# Reshaping an antibody interface against a HicA toxin

The target is a bacterial HicA family toxin from a type II toxin-antitoxin system.

Target sequence: MGKYQKLLSSILSGRSDANIEFDELCRLLERLGFEQRVRGSHHIFRKSGVHERPNLQSTGGKAKPYQVKQVREIITRYKLSE

Starting antibody Fv, with the heavy chain (HC) and light chain (LC) each numbered sequentially: VH: QVQLQESGPGLVKPSETLSLTCTVSGFSISDHNWHWVRQAPGKGLEWLGVIFVTEDTLYNTPFTSRLTISVDTSKNQFSLKLSSVTAADTAVYYCAREDKGYLDHWGQGTLVTVSS VL: EIVLTQSPDFQSVTPKEKVTITCRASQSLSYYLHWYQQKPDQSPKLLIKHASTLHSGIPSRFSGSGSGTDFTLTINSLEAEDAATYYCQQDYGAPFTFGQGTKLEIK

All structures and outcomes here are computed, and none has been confirmed by experiment.

## 1. HC S30G

HC S30G, in CDR-H1, is predicted to be neutral. HC Ser30 hydrogen-bonds to target Arg39 through its backbone, and glycine keeps that bond, so the side chain seems dispensable. The starting design remains the parent, the best design so far, from which each mutant is made.

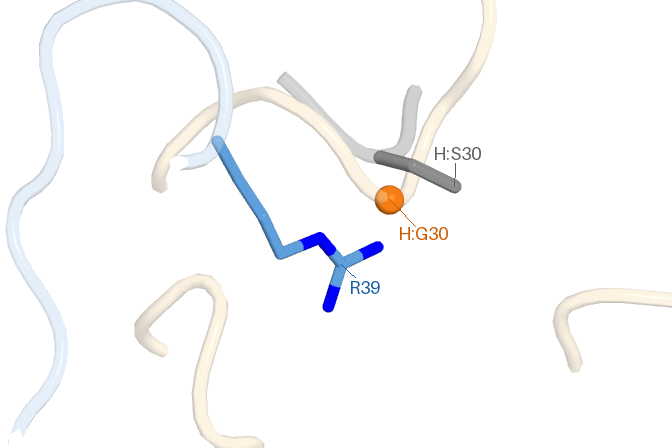
HC S30G beside target Arg39, with the old side chain in gray, the new residue in orange and the target in blue. Throughout, dashed lines are the polar contacts of just the one model drawn; the description keeps to bonds found in a majority of the models.

## 2. HC V53Y/K100A and LC H50Y

Predicted binding is much weaker with HC V53Y/K100A and LC H50Y. In the parent, HC Val53 rests against target His42 and Ile44, LC His50 meets target Thr59, and HC Lys100 makes only glancing contacts. The mutant cannot be placed reliably on the toxin. Tyrosine may be too bulky at HC 53, but the changes cannot be judged separately.

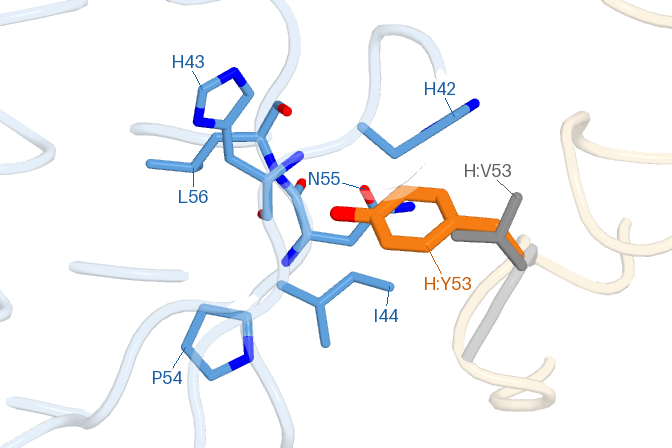
HC V53Y laid onto the parent's pose, near target His42, Ile44 and Asn55.

## 3. LC D91L

LC D91L, in CDR-L3, is predicted to be deleterious. LC Asp91 forms a salt bridge with target Lys64, which uncharged leucine cannot do. Losing this charge pair is a plausible cause, although the mutant's binding geometry is uncertain.

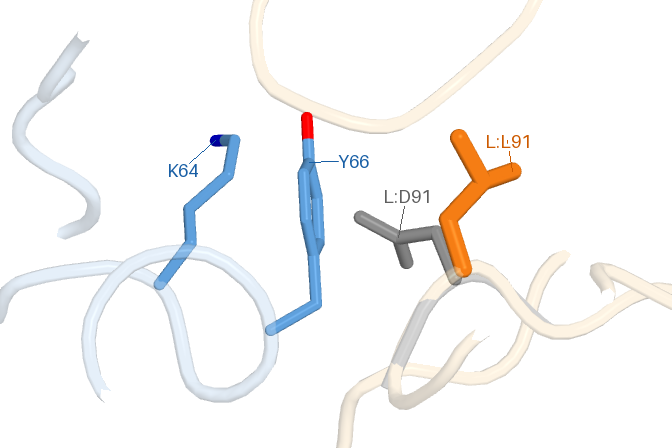
LC D91L with target Lys64 and Tyr66.

## 4. LC Y92V

The calculation disfavors LC Y92V. Both residues contact target Pro65 and make a backbone-to-backbone hydrogen bond with target Tyr66, so no missing contact explains the result. An aromatic ring may simply cover proline better than the small valine does.

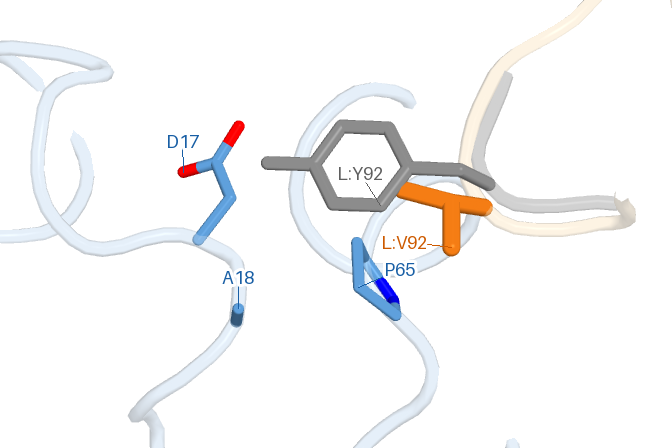
LC Y92V with target Asp17, Ala18 and Pro65.

## 5. HC D31Y/K100N and LC Y32V

Combining HC D31Y/K100N with LC Y32V gives a predicted loss. HC Asn100 gains hydrogen bonds to target Lys64 and the backbone of target Ser58. However, HC Tyr31 trades a salt bridge with target Arg39 for packing, and LC Val32 only grazes target Thr59, where tyrosine lay against both Thr59 and Pro65. The salt bridge from HC Glu98 to target Lys64 also disappears. Together, these losses appear to outweigh the new bonds.

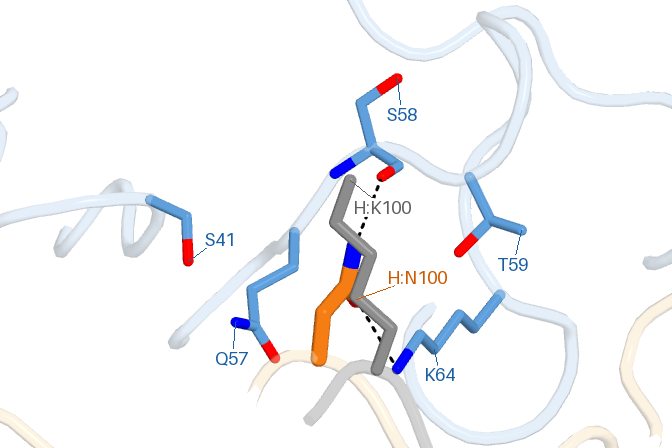
HC K100N with target Gln57, Ser58 and Lys64.

## 6. HC T54Y

HC T54Y, in CDR-H2, is predicted to impair binding. Tyrosine keeps threonine's contact with target Ile44 and adds packing and a hydrogen bond with target Arg39, but gives up a backbone hydrogen bond to target Arg53. Elsewhere, LC Asp91 loses its salt bridge to target Lys64. The larger ring may shift the whole antibody, so that local gains carry a distant cost.

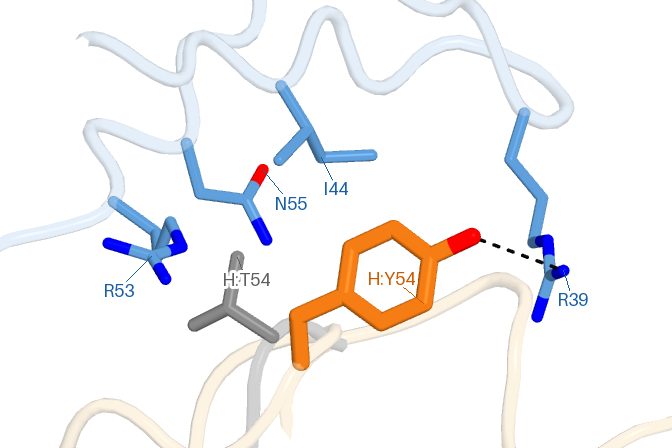
HC T54Y with target Arg39, Ile44, Arg53 and Asn55.

## 7. HC N33S and LC Y31A/Y92R

A large predicted loss follows HC N33S with LC Y31A/Y92R, and no dependable binding mode emerges. In the parent, LC Tyr31 lies against target Thr59 and bonds to its backbone, LC Tyr92 covers target Pro65, and HC Asn33 only skims the toxin. Removing both rings may leave the light chain too little to hold.

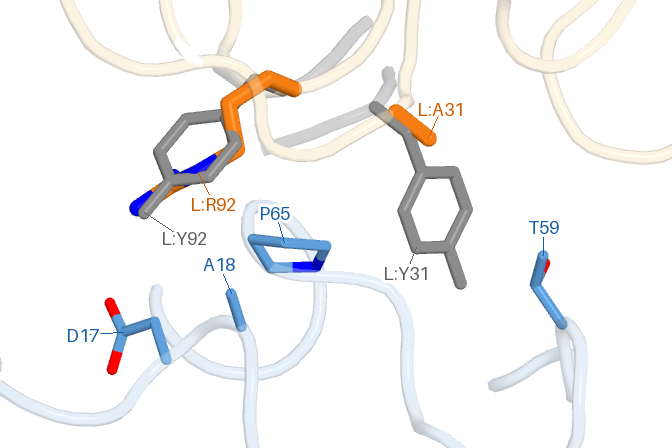
LC Y31A/Y92R with target Asp17, Ala18, Thr59 and Pro65.

## 8. HC N33D/L58Y and LC Y32P

HC N33D/L58Y with LC Y32P is strongly disfavored by the calculation. The parent's HC Asn33 and Leu58 make marginal contacts, whereas LC Tyr32 sits against target Thr59 and Pro65. Proline removes that ring and could distort CDR-L1, but the modelled complex is too uncertain to show which change matters.

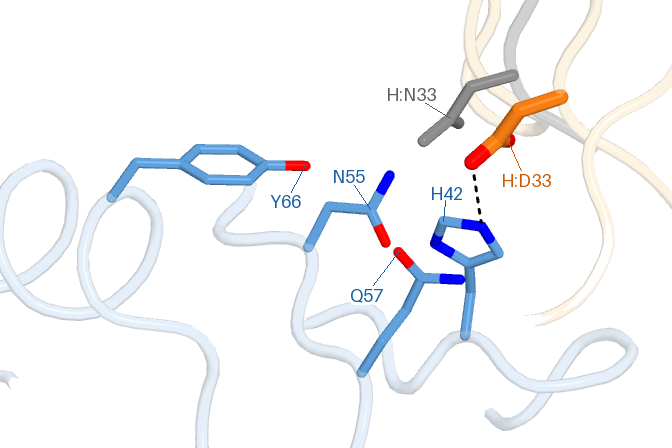
HC N33D with target His42, Asn55, Gln57 and Tyr66.

## 9. LC A94W

With LC A94W, predicted binding is far weaker. LC Ala94, in CDR-L3, just reaches target Tyr66, and the mutant has no trustworthy placement. Tryptophan probably does not fit: a light contact need not mean there is room to spare.

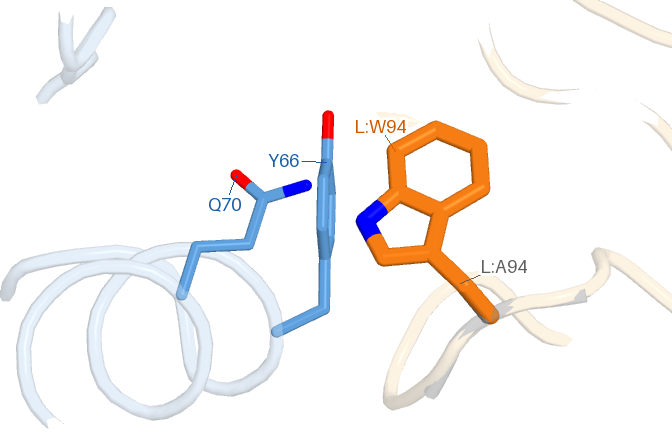
LC A94W laid onto the parent's pose, near target Tyr66 and Gln70.

## 10. HC F52H

HC F52H is predicted to be highly deleterious. HC Phe52, in CDR-H2, leans on target Tyr66. The more polar histidine ring may be a poor substitute in this arrangement, though the mutant's contacts cannot be established.

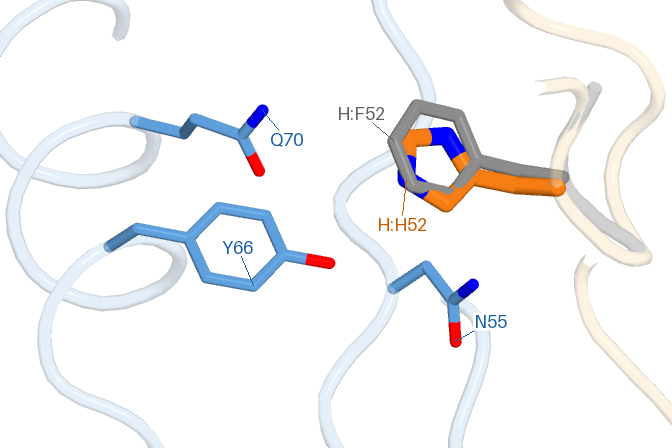
HC F52H with target Asn55, Tyr66 and Gln70.

## 11. HC F52N/V53Q/G101S

HC F52N/V53Q/G101S is predicted to improve binding. HC Asn52 gives up the packing against target Tyr66. HC Gln53 stays against target His42 and adds hydrogen bonds to it and to the backbone of target Arg39, which valine's side chain cannot make. HC Ser101, like the glycine before it, hardly engages the toxin.

Nearby, HC Asn33 now bonds to target His42 and Gln57, and HC Thr54 bonds to target Asn55 in place of Arg53, while LC Tyr31 lets go of target Thr59. A polar network seems to more than repay the lost packing, which may be why HC Phe52 can be replaced here but not in mutant 10. No single change can be credited, and all three pass into the new parent.

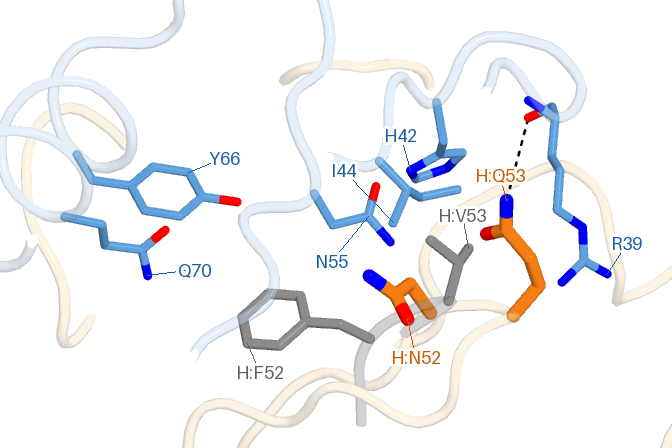
HC F52N/V53Q with target Arg39, His42, Ile44, Asn55 and Tyr66.

## 12. HC S30G

On this parent, HC S30G brings a predicted gain. Neither serine nor glycine contacts the toxin steadily, but neighboring HC Asp31 acquires a hydrogen bond to the backbone of target Ser41. Glycine's flexibility may let CDR-H1 settle into the rearranged interface. The same change is neutral in mutant 1, so its value depends on the background. This mutant becomes the parent.

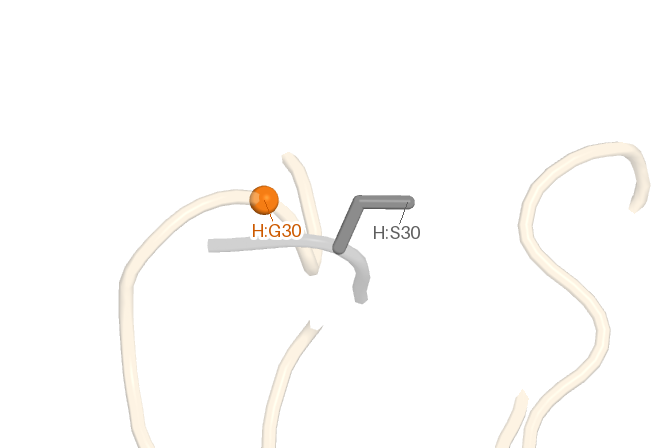
HC S30G, with no target residue close enough to be drawn.

## 13. HC E98D

Predicted binding is weaker with HC E98D, in CDR-H3. HC Glu98 forms a salt bridge with target Lys64, whereas aspartate makes no lasting contact. The charge is the same, but a side chain one methylene shorter apparently cannot reach.

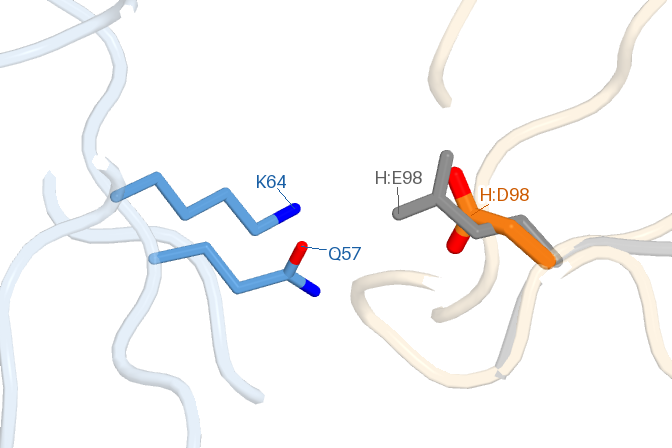
HC E98D with target Gln57 and Lys64.

## 14. HC D31N and LC S30T/Y32L

The calculation strongly disfavors HC D31N with LC S30T/Y32L. HC Asp31 nestles against target Gly40 and Ser41 and hydrogen-bonds to the latter; asparagine instead makes a backbone bond to target His42. HC Gln53 also loses its bond to target Arg39. LC Leu32 keeps target Pro65 but loses Thr59, while LC 30 stays peripheral. Weakened contacts on both chains may add up.

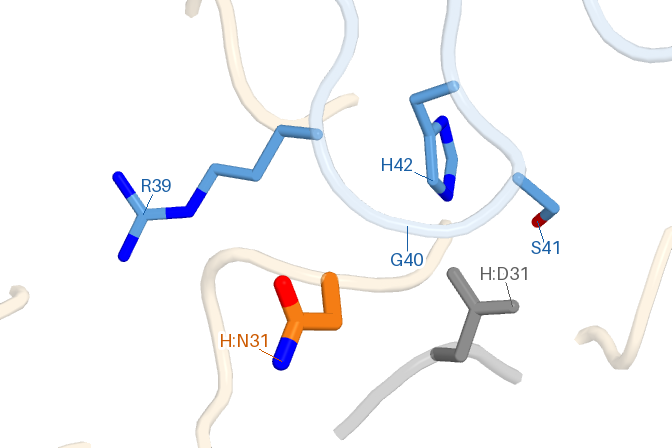
HC D31N with target Arg39, Gly40, Ser41 and His42.

## 15. HC N33D/S101G/L103F

HC N33D/S101G/L103F is predicted to impair binding severely, leaving the antibody's position unresolved. The parent's HC Ser101 and Leu103 have little or no contact, but HC Asn33 bonds to target His42 and Gln57. Aspartate removes a hydrogen-bond donor and adds a charge, which could break that network. The other changes might also disturb CDR-H3.

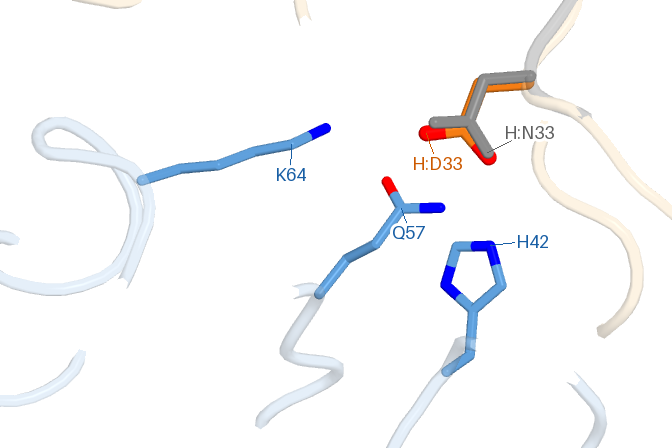
HC N33D laid onto the parent's pose, near target His42, Gln57 and Lys64.

## 16. HC K100D

HC K100D produces a predicted loss. HC Lys100 bonds through its backbone to target Lys64, whereas aspartate contacts and hydrogen-bonds to target Thr59. HC His32 gains a backbone bond to target His42, but HC Asn33 loses its bond to that residue and HC Gln53 releases target Arg39. The charge reversal seems to unsettle the polar network beyond its own loop.

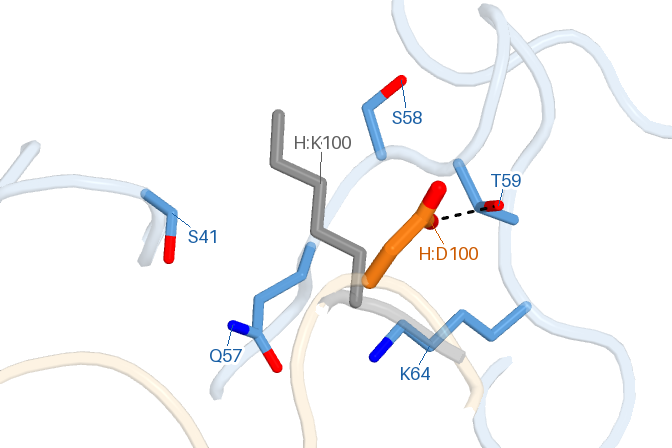
HC K100D with target Gln57, Thr59 and Lys64.

## 17. HC D31T/N33M and LC H50N

HC D31T/N33M with LC H50N is predicted to be strongly deleterious, and yields no reliable complex. LC His50 only brushes target Thr59 in the parent, so the likelier cause is replacing HC Asp31 and Asn33, which between them bond to target Ser41, His42 and Gln57. Methionine, in particular, cannot reproduce an amide's hydrogen bonding.

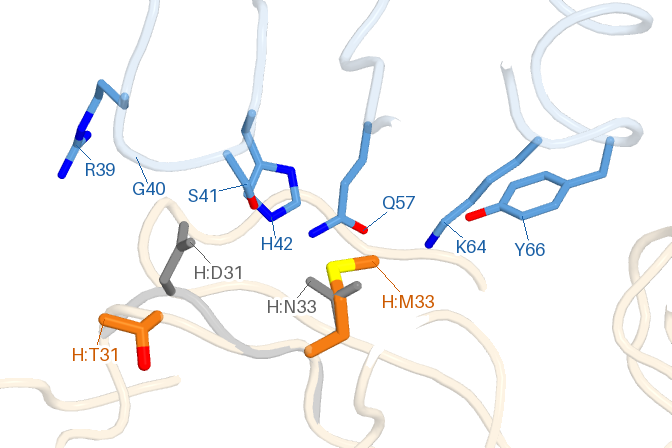
HC D31T/N33M laid onto the parent's pose, near target Gly40, Ser41, His42 and Gln57.

## 18. LC Y32I

LC Y32I is disfavored by the calculation. Tyrosine spans target Thr59 and Pro65, while isoleucine reaches only Pro65. A new backbone bond from HC Lys100 to target Thr59 apparently does not compensate, suggesting that the ring's breadth matters.

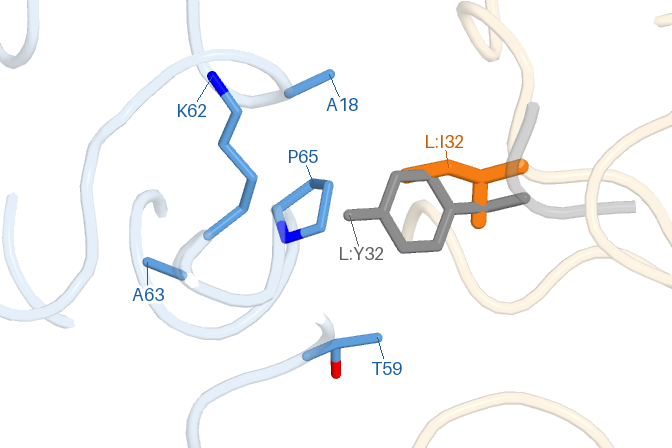
LC Y32I with target Thr59, Lys62, Ala63 and Pro65.

## What this target wants from a binder

The best design is mutant 12, carrying HC S30G/F52N/V53Q/G101S and an unchanged LC. Its predicted binding is much stronger than the starting design's, and its interface is modelled with confidence.

Final sequence: VH: QVQLQESGPGLVKPSETLSLTCTVSGFSIGDHNWHWVRQAPGKGLEWLGVINQTEDTLYNTPFTSRLTISVDTSKNQFSLKLSSVTAADTAVYYCAREDKSYLDHWGQGTLVTVSS VL: EIVLTQSPDFQSVTPKEKVTITCRASQSLSYYLHWYQQKPDQSPKLLIKHASTLHSGIPSRFSGSGSGTDFTLTINSLEAEDAATYYCQQDYGAPFTFGQGTKLEIK

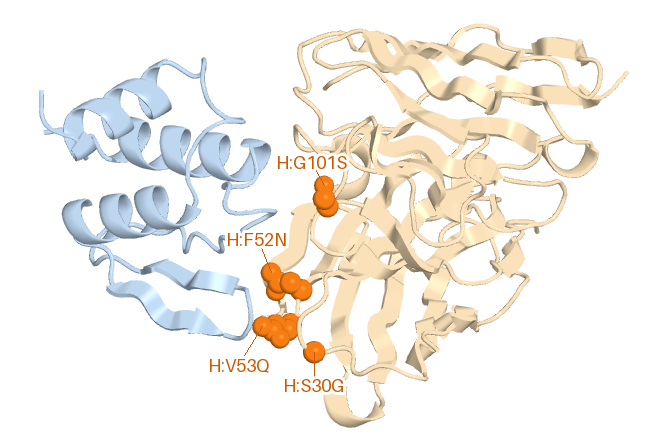
The whole final complex, with the target in pale blue, the antibody in pale orange and the changed side chains as orange spheres.

Around target residues 39 to 42, Asn55 and Gln57, the predictions favor polar side chains. HC Asp31 bonds to target Ser41, HC Asn33 to target His42 and Gln57, HC Gln53 to the backbone of target Arg39, and HC Thr54 to target Asn55. HC Asn52 rests against target His42, and glycine at HC 30 appears to help once this network exists.

Target Lys64 is best served by an acid long enough to reach it, HC Glu98, alongside the backbone bond from HC Lys100. Around target Thr59 and Pro65, the predictions prefer the broad rings of LC Tyr32 and Tyr92, while LC Phe96 and HC Leu58 provide nonpolar contact with target Tyr66.

The calculations argue against bulky rings at HC 54 and LC 94, smaller aliphatic residues at LC 32 and 92, and aspartate at HC 98 or 100. On the starting design, they also disfavor leucine at LC 91 and histidine at HC 52. Overall, they favor new contacts that leave the heavy chain's hydrogen-bond network and the charge pairing with target Lys64 intact.